The target is a polymerase beta nucleotidyltransferase domain-containing protein from Bacteria.

Target sequence: MQIRERDLKILQAIFSRFASVRRVLLFGSRATGTARRASDIDLAVVAPEMSPSEWTELAEQVEESSIIYRIDLVRLDTLPEGTLKEYILREGIPIYQAGES

Starting nanobody sequence, numbered in order along the chain: QVQLVETGGGLVQAGGSLRLSCVASGGTSDSFITGWFRQAPGKERDFVAGIYSGGSNTYYQDSVKGRFTISRDNAKNTVYLQMNSLKPEDTAVYYCKAIYSGPDSPGGLYSVWGRGTLVTVSS

Nothing here has been tested for binding at the bench: the structures are computed models, and every effect described is a prediction.

Does the double swap Y52F and G107R give this nanobody better affinity for the target than the parent sequence has? No, the predicted affinity is about equal, so the parent sequence stays as it is. Position 52 is in CDR2 and 107 in CDR3. Y52F removes a hydroxyl, while G107R adds a long, positively charged side chain. Neither the old nor the new design settles into a reliable modelled pose, so the contacts cannot explain the result.

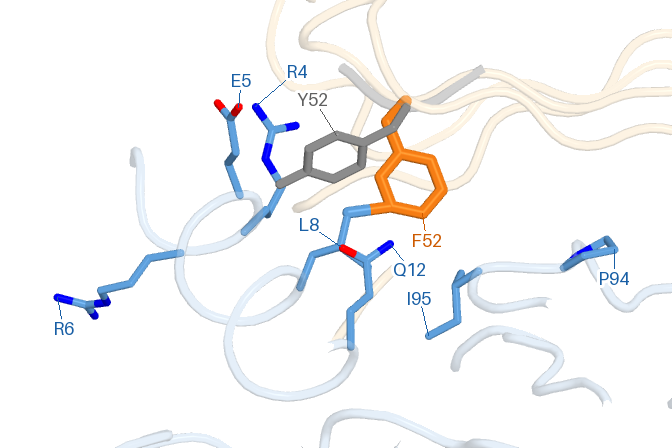
Y52F in close-up, with the old side chain in gray, the new one in orange and the target's residues, including E5, L8 and I95, in blue. Here and below, any dashes link polar atoms that lie close in one sampled model; the text goes by what most predictions agree on, which may be fewer bonds.

What does G54S, in CDR2, do to the nanobody's affinity for the target? It raises it, by prediction, and S54 joins the parent sequence. G54 has no dependable modelled contacts. S54 hydrogen-bonds to the target's E5 through both its backbone and its side chain. Serine brings a small polar hydroxyl that glycine lacks, which probably suits the acidic E5.

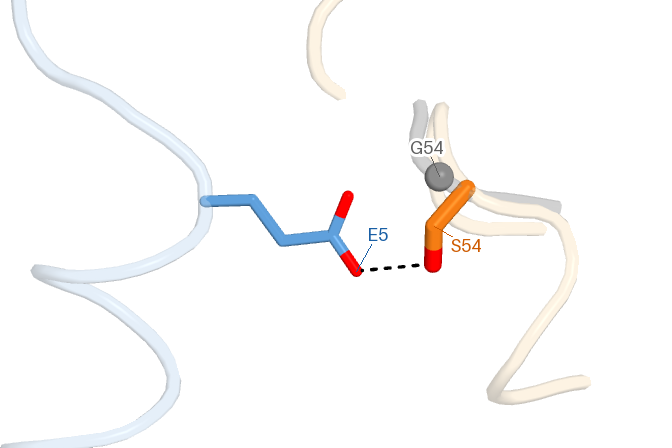
G54S in close-up, with the target's E5.

Does the CDR3 pair K97N and I99K weaken binding? Yes, by a wide margin in the prediction, and the parent sequence is kept. In the parent, K97 forms a salt bridge with the target's E91 and hydrogen-bonds to its backbone, while I99 rests against L26 and I93. The new design has no reliable pose. A likely reason is that one swap removes a charge facing an acid and the other puts a charge among hydrophobic residues, though the two are not tested apart.

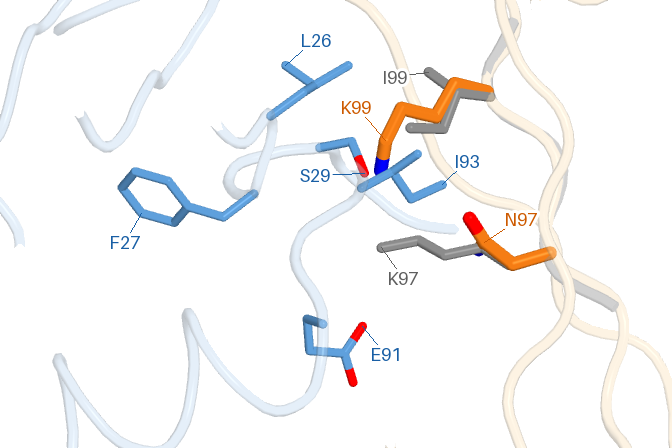
K97N and I99K in close-up, laid onto the earlier design's pose, with the target's L26, E91 and I93.

Give a verdict on L109Y with Y110S, both in CDR3: tighter, looser or same binding? Much looser, according to the prediction, so neither swap is carried forward. L109 packs against the target's I3 and L26, and its backbone pairs with that of R30. Y110 makes only light contact with S29, R30 and G33. With both changed, the modelled pose is no longer trustworthy. Losing leucine's compact hydrophobic side chain may matter most, but the pairing leaves that open.

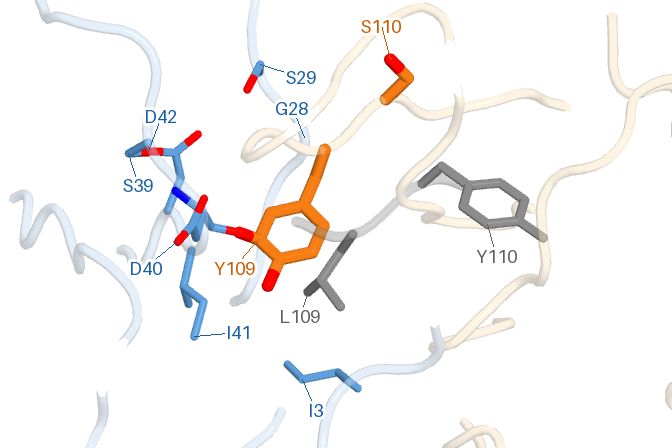
L109Y and Y110S in close-up, with target residues including I3, S29 and D40.

Should G107A with Y110A, again in CDR3, be considered a gain-of-binding variant? No, it is predicted to lose a great deal of binding, and the parent sequence stands. G107 only grazes the target's D40, and Y110 only grazes S29, R30 and G33. Alanine is small in both places, yet the model finds no dependable pose. Such slight contacts do not account for so large a drop.

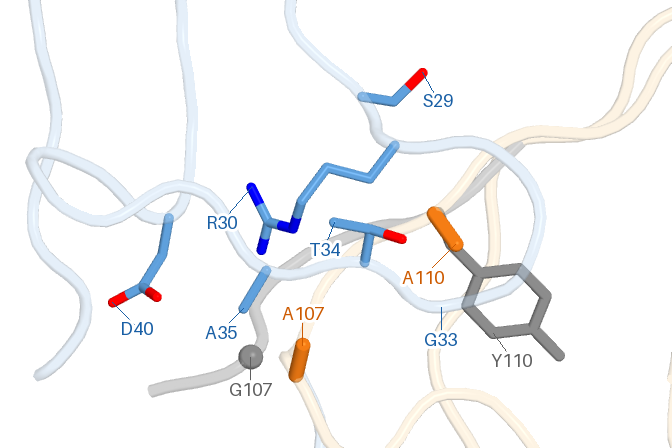
G107A and Y110A in close-up, laid onto the earlier design's pose, with target residues including S29, R30 and D40.

Does S53W, in CDR2, give better affinity than the parent sequence has? No, the predicted affinity is far poorer, and S53 stays. Its side chain hydrogen-bonds to the target's E5. Tryptophan is much larger and leaves no reliable pose. The likely problem is bulk where a small polar residue fits.

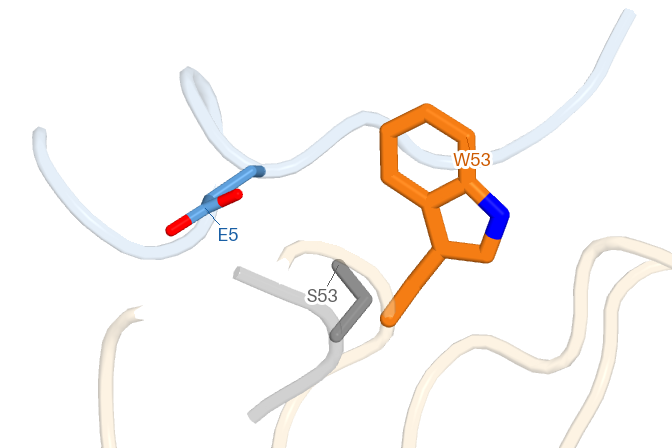
S53W in close-up, with the target's E5.

What does I33P in CDR1, together with G107S in CDR3, do to affinity? It lowers it sharply in the prediction, and both swaps are dropped. I33 packs against the target's L8 and I93, while G107 merely brushes D40. No confident placement survives the change. Proline is rigid and could disturb the CDR1 loop, but this design cannot separate that from any effect of G107S.

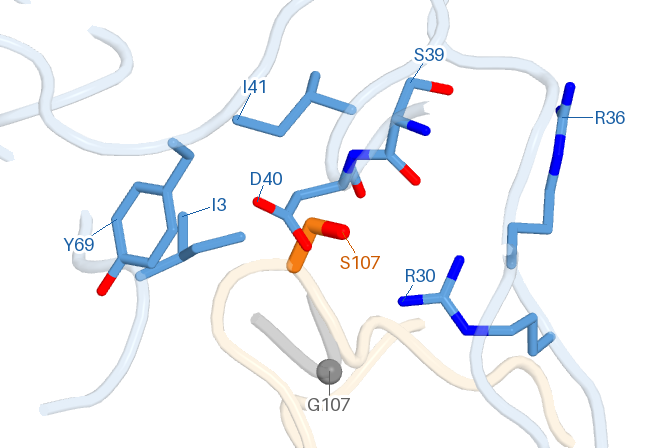
G107S in close-up, laid onto the earlier design's pose, with target residues including I3, D40 and Y69.

Does F32L in CDR1, paired with S101N in CDR3, weaken binding? No, it is predicted to strengthen it greatly, and both swaps enter the parent sequence. F32 packs on the target's I3, R4, E5 and L8; L32 keeps all of these but I3. S101 touches Q2 and hydrogen-bonds to the backbone of I3; N101 keeps both and adds packing on I3. Asparagine's longer polar side chain plausibly helps there, but the pair shares the credit. W113 also gains a hydrogen bond to E91, while a few contacts elsewhere disappear.

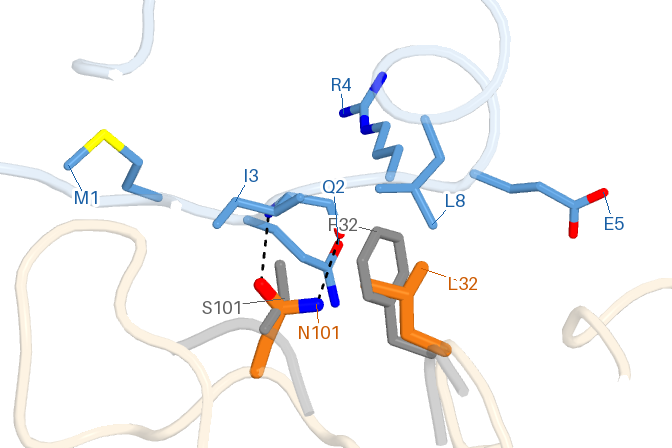
F32L and S101N in close-up, with target residues including Q2, I3, R4 and L8.

Give a verdict on Y52V with N57R, both in CDR2: tighter, looser or same? Looser, the prediction says, and the parent sequence is unchanged. Y52 packs on the target's E5, L8 and I95 and hydrogen-bonds to the backbone of I95; V52 keeps only E5. R57 retains N57's hydrogen bond to Q12 but gives up contact with the target's S101. Hydrogen bonds from S53 to E5 and from S56 to K9 also vanish. Valine is probably too small to cover what tyrosine covers, though N57R may contribute.

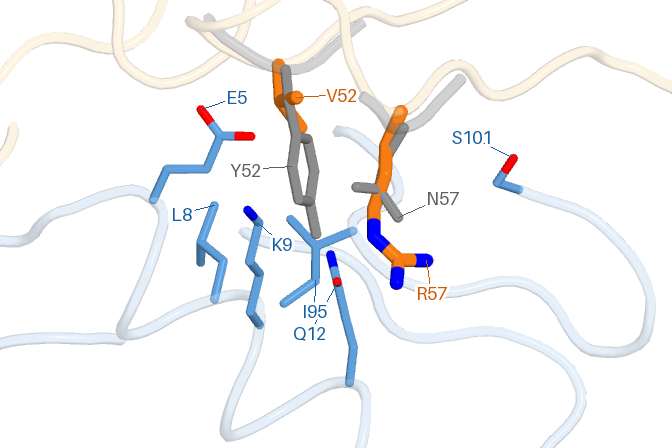
Y52V and N57R in close-up, with target residues including E5, L8, Q12 and I95.

Should S54R with G107I be considered a gain-of-binding variant? No, a large loss of binding is predicted, and S54 and G107 remain. S54 has its two kinds of hydrogen bond to the target's E5, while G107 lightly touches M1, I3 and D40. The new design has no dependable pose. Arginine's charge should in principle suit E5, so its size is the likelier difficulty, unless G107I is to blame.

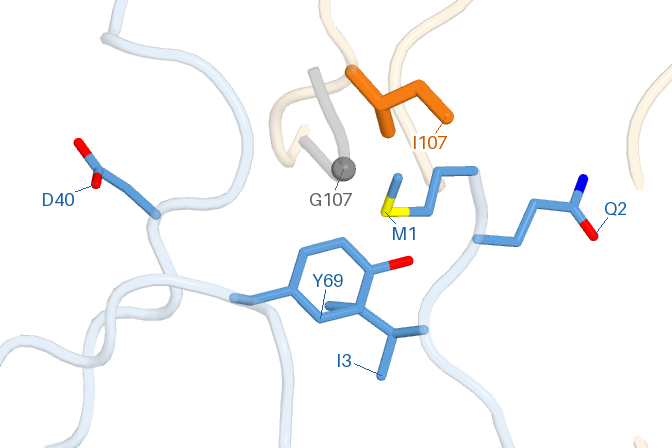
G107I in close-up, with target residues including M1, I3 and D40.

Does Y59A, in CDR2, give better affinity than the parent sequence has? No, the predicted affinity is far poorer, and Y59 is kept. Y59 packs along the target's P94, I95, Y96, Q97 and E100, and hydrogen-bonds to Q12 and to the backbone of I95. A59 only skims P94, Q97 and E100. The swap stands alone, so the loss points to a need for a sizeable side chain here.

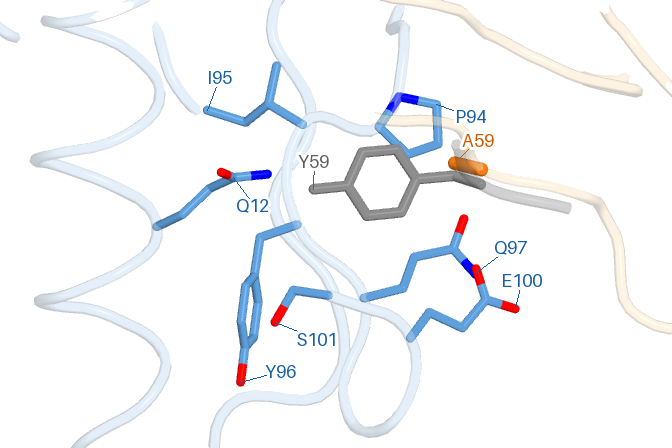
Y59A in close-up, with target residues including P94, I95, Y96 and Q97.

What does S54K in CDR2, combined with N101F in CDR3, do to affinity? It lowers it severely, by prediction, so the parent sequence holds. S54 gives up its hydrogen bonds to the target's E5, and N101 its packing on Q2 and I3 and its hydrogen bond to the backbone of I3. No trustworthy pose replaces them. Both swaps trade a compact polar residue for a much larger one, which may be the trouble, but their shares are unknown.

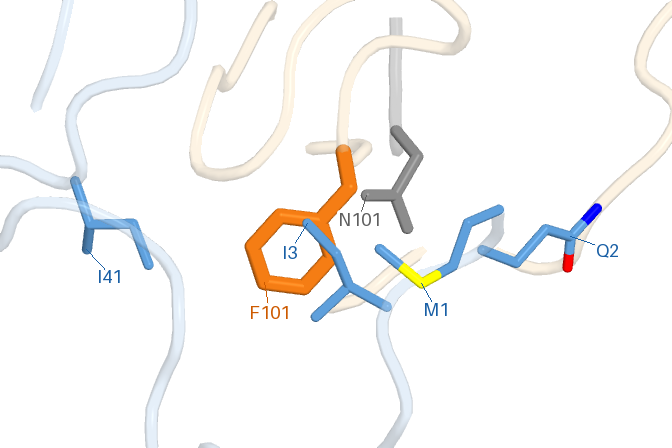
N101F in close-up, with the target's M1, Q2, I3 and I41.

Does K97R with G107K, both in CDR3, weaken binding? Yes, the model expects weaker binding, and K97 and G107 stay. R97 keeps the hydrogen bond to the backbone of the target's E91 but not the salt bridge, and W113 loses its contacts with E91. K107 makes only faint contact with S39 and D40. Arginine has lysine's charge, so a difference in size and shape may matter at 97, if that swap is responsible.

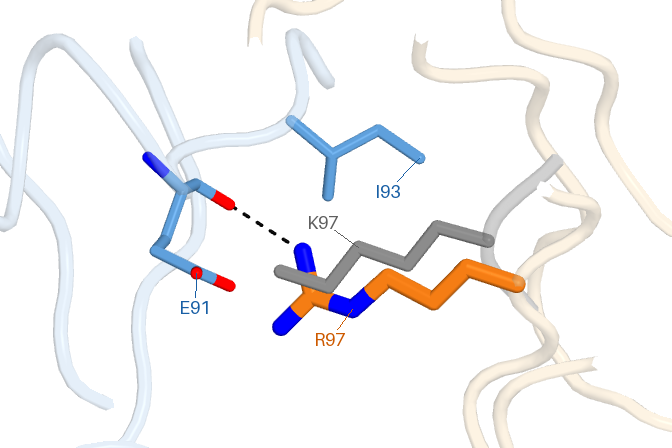
K97R in close-up, with the target's E91 and I93.

Give a verdict on S56I in CDR2 with S105Y in CDR3: tighter, looser or same? Much looser in the prediction, and neither swap is adopted. S56 hydrogen-bonds to the target's E5 and K9, whereas I56 has no lasting contact. Y105 adds only a glancing touch on R30. Isoleucine cannot form side-chain hydrogen bonds, a plausible cause, although S105Y may share it. Some packing gained elsewhere does not rescue the design.

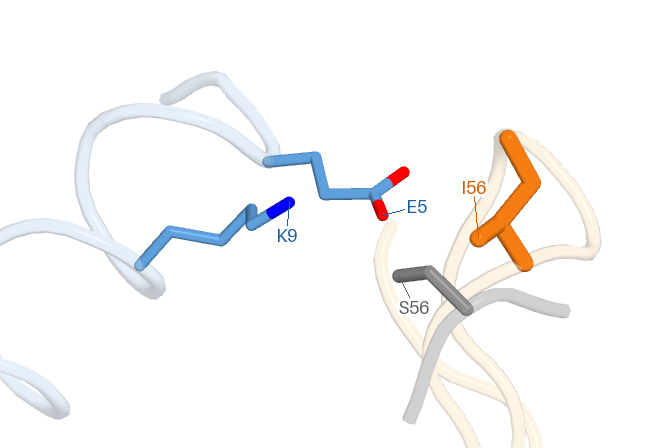
S56I in close-up, with the target's E5 and K9.

Should Y52L with Y59F, both in CDR2, be considered a gain-of-binding variant? Yes, it is predicted to gain binding, and both swaps join the parent sequence. L52 keeps packing on the target's E5 and L8 but drops I95. F59 still covers P94, I95, Y96 and Q97 without tyrosine's hydrogen bonds. L32 regains I3, I99 packs on L26, and the S53 backbone bonds to E5, while S56 loses its hydrogen bonds. The gain probably reflects better hydrophobic packing, and it belongs to the pair.

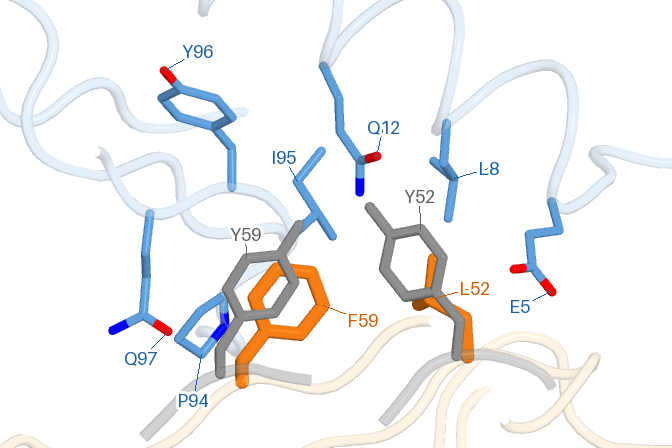
Y52L and Y59F in close-up, with target residues including E5, L8, I95 and Y96.

Does L32I, in CDR1, give better affinity than the parent sequence has? No, poorer affinity is predicted, and L32 stays. L32 packs on the target's I3, R4 and L8. I32 keeps I3 and L8 but loses R4, and L52 no longer reaches L8. The two side chains are equally hydrophobic and alike in size, so shape is the probable difference.

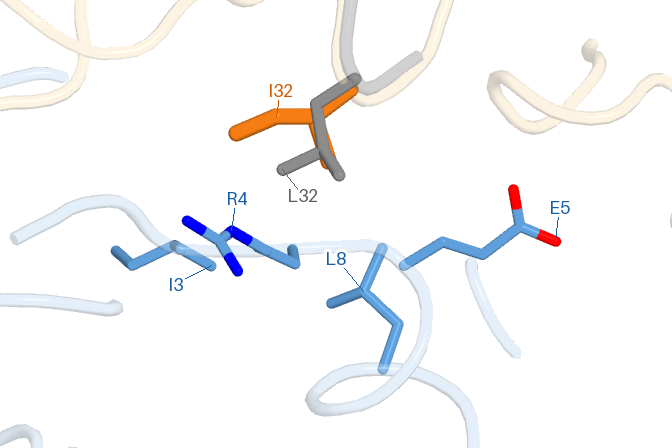
L32I in close-up, with the target's I3, R4, E5 and L8.

What does F59Y in CDR2, with P106S in CDR3, do to affinity? It lowers it, by prediction, and the parent sequence is retained. Y59 keeps the packing of F59 and restores hydrogen bonds to the target's Q12 and the backbone of I95. Yet L52 loses L8, N57 loses Q12 and the Y60 backbone loses Q97. P106 only grazes D40 and Y69, and S106 has no steady contact. The restored bonds seemingly fail to repay the losses.

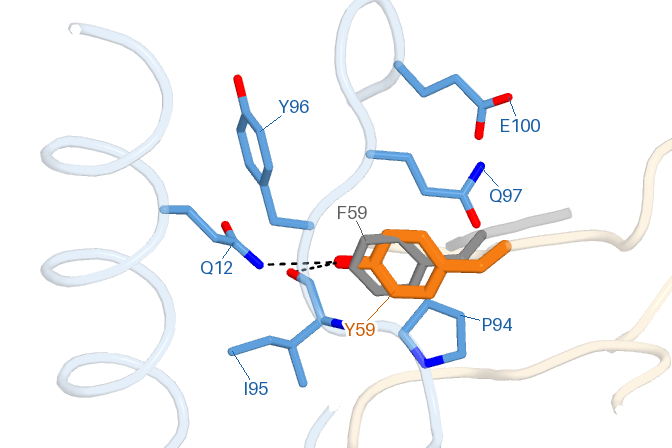
F59Y in close-up, with target residues including Q12, P94, I95 and Q97.

Does F59L weaken binding? No, predicted binding looks unaffected, and F59 remains in the parent sequence. L59 packs on the same four target residues, P94, I95, Y96 and Q97. This suggests that the site needs hydrophobic bulk more than an aromatic ring.

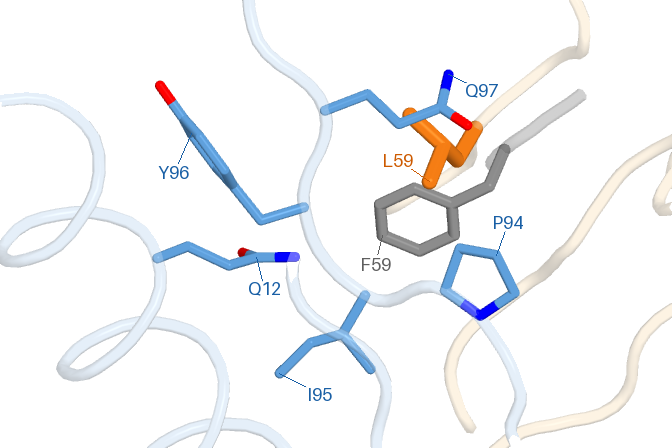
F59L in close-up, with the target's Q12, P94, I95, Y96 and Q97.

Give a verdict on F59Y with N101F in CDR3: tighter, looser or same? Much looser, the prediction says, and both swaps are rejected. Y59 gains hydrogen bonds to the target's Q12 and the backbone of I95 but no longer packs on Y96 or Q97. F101 shifts to R4 and I41, giving up Q2, I3 and the hydrogen bond to I3's backbone. Replacing a polar side chain with a bulky aromatic one is a likely contributor, but the pair is not separated.

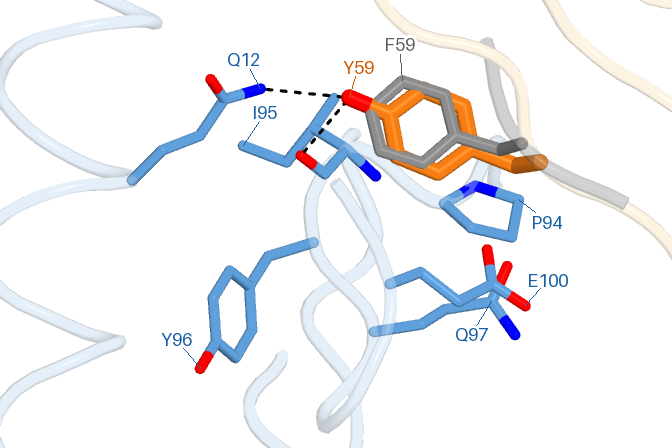
F59Y in close-up, with target residues including Q12, P94, I95 and Y96.

Which design comes out best? The one carrying F32L, Y52L, G54S, Y59F and S101N, with a predicted affinity far better than the starting nanobody's.

Final nanobody sequence: QVQLVETGGGLVQAGGSLRLSCVASGGTSDSLITGWFRQAPGKERDFVAGILSSGSNTFYQDSVKGRFTISRDNAKNTVYLQMNSLKPEDTAVYYCKAIYNGPDSPGGLYSVWGRGTLVTVSS

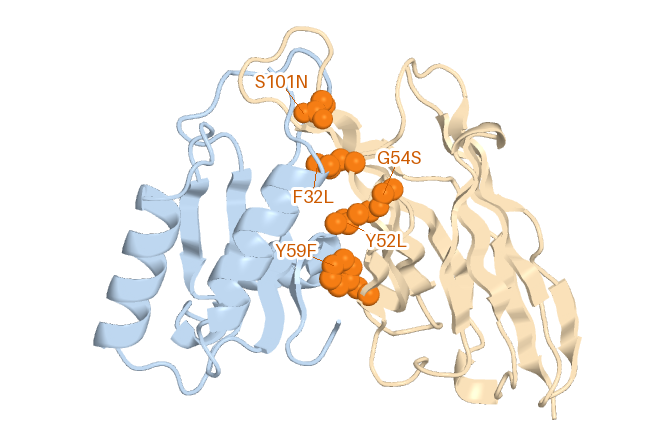
The whole final complex, with the target in pale blue, the nanobody in pale orange and the side chains that differ from the start as orange spheres.

What, then, does this target want from a binder? The predictions favor hydrophobic side chains at 32, 33 and 52 against the target's I3 and L8 region, with leucine preferred to isoleucine at 32. Position 59 needs bulk over P94 to Q97: phenylalanine and leucine look equivalent, alanine fails, and tyrosine trails in both later designs that restore it, each time alongside another swap. Small serines suit 53 and 54 beside E5; tryptophan at 53 is heavily penalized, and arginine or lysine at 54 appears only in poor pairs. In CDR3, the predictions favor lysine at 97 for E91, hydrophobic residues at 99 and 109 near L26, and compact, polar asparagine at 101 by I3. The things to avoid are large side chains beside E5, charge in the L26 pocket and, more tentatively, changes at 107 and 110, which never help here but are never tested alone.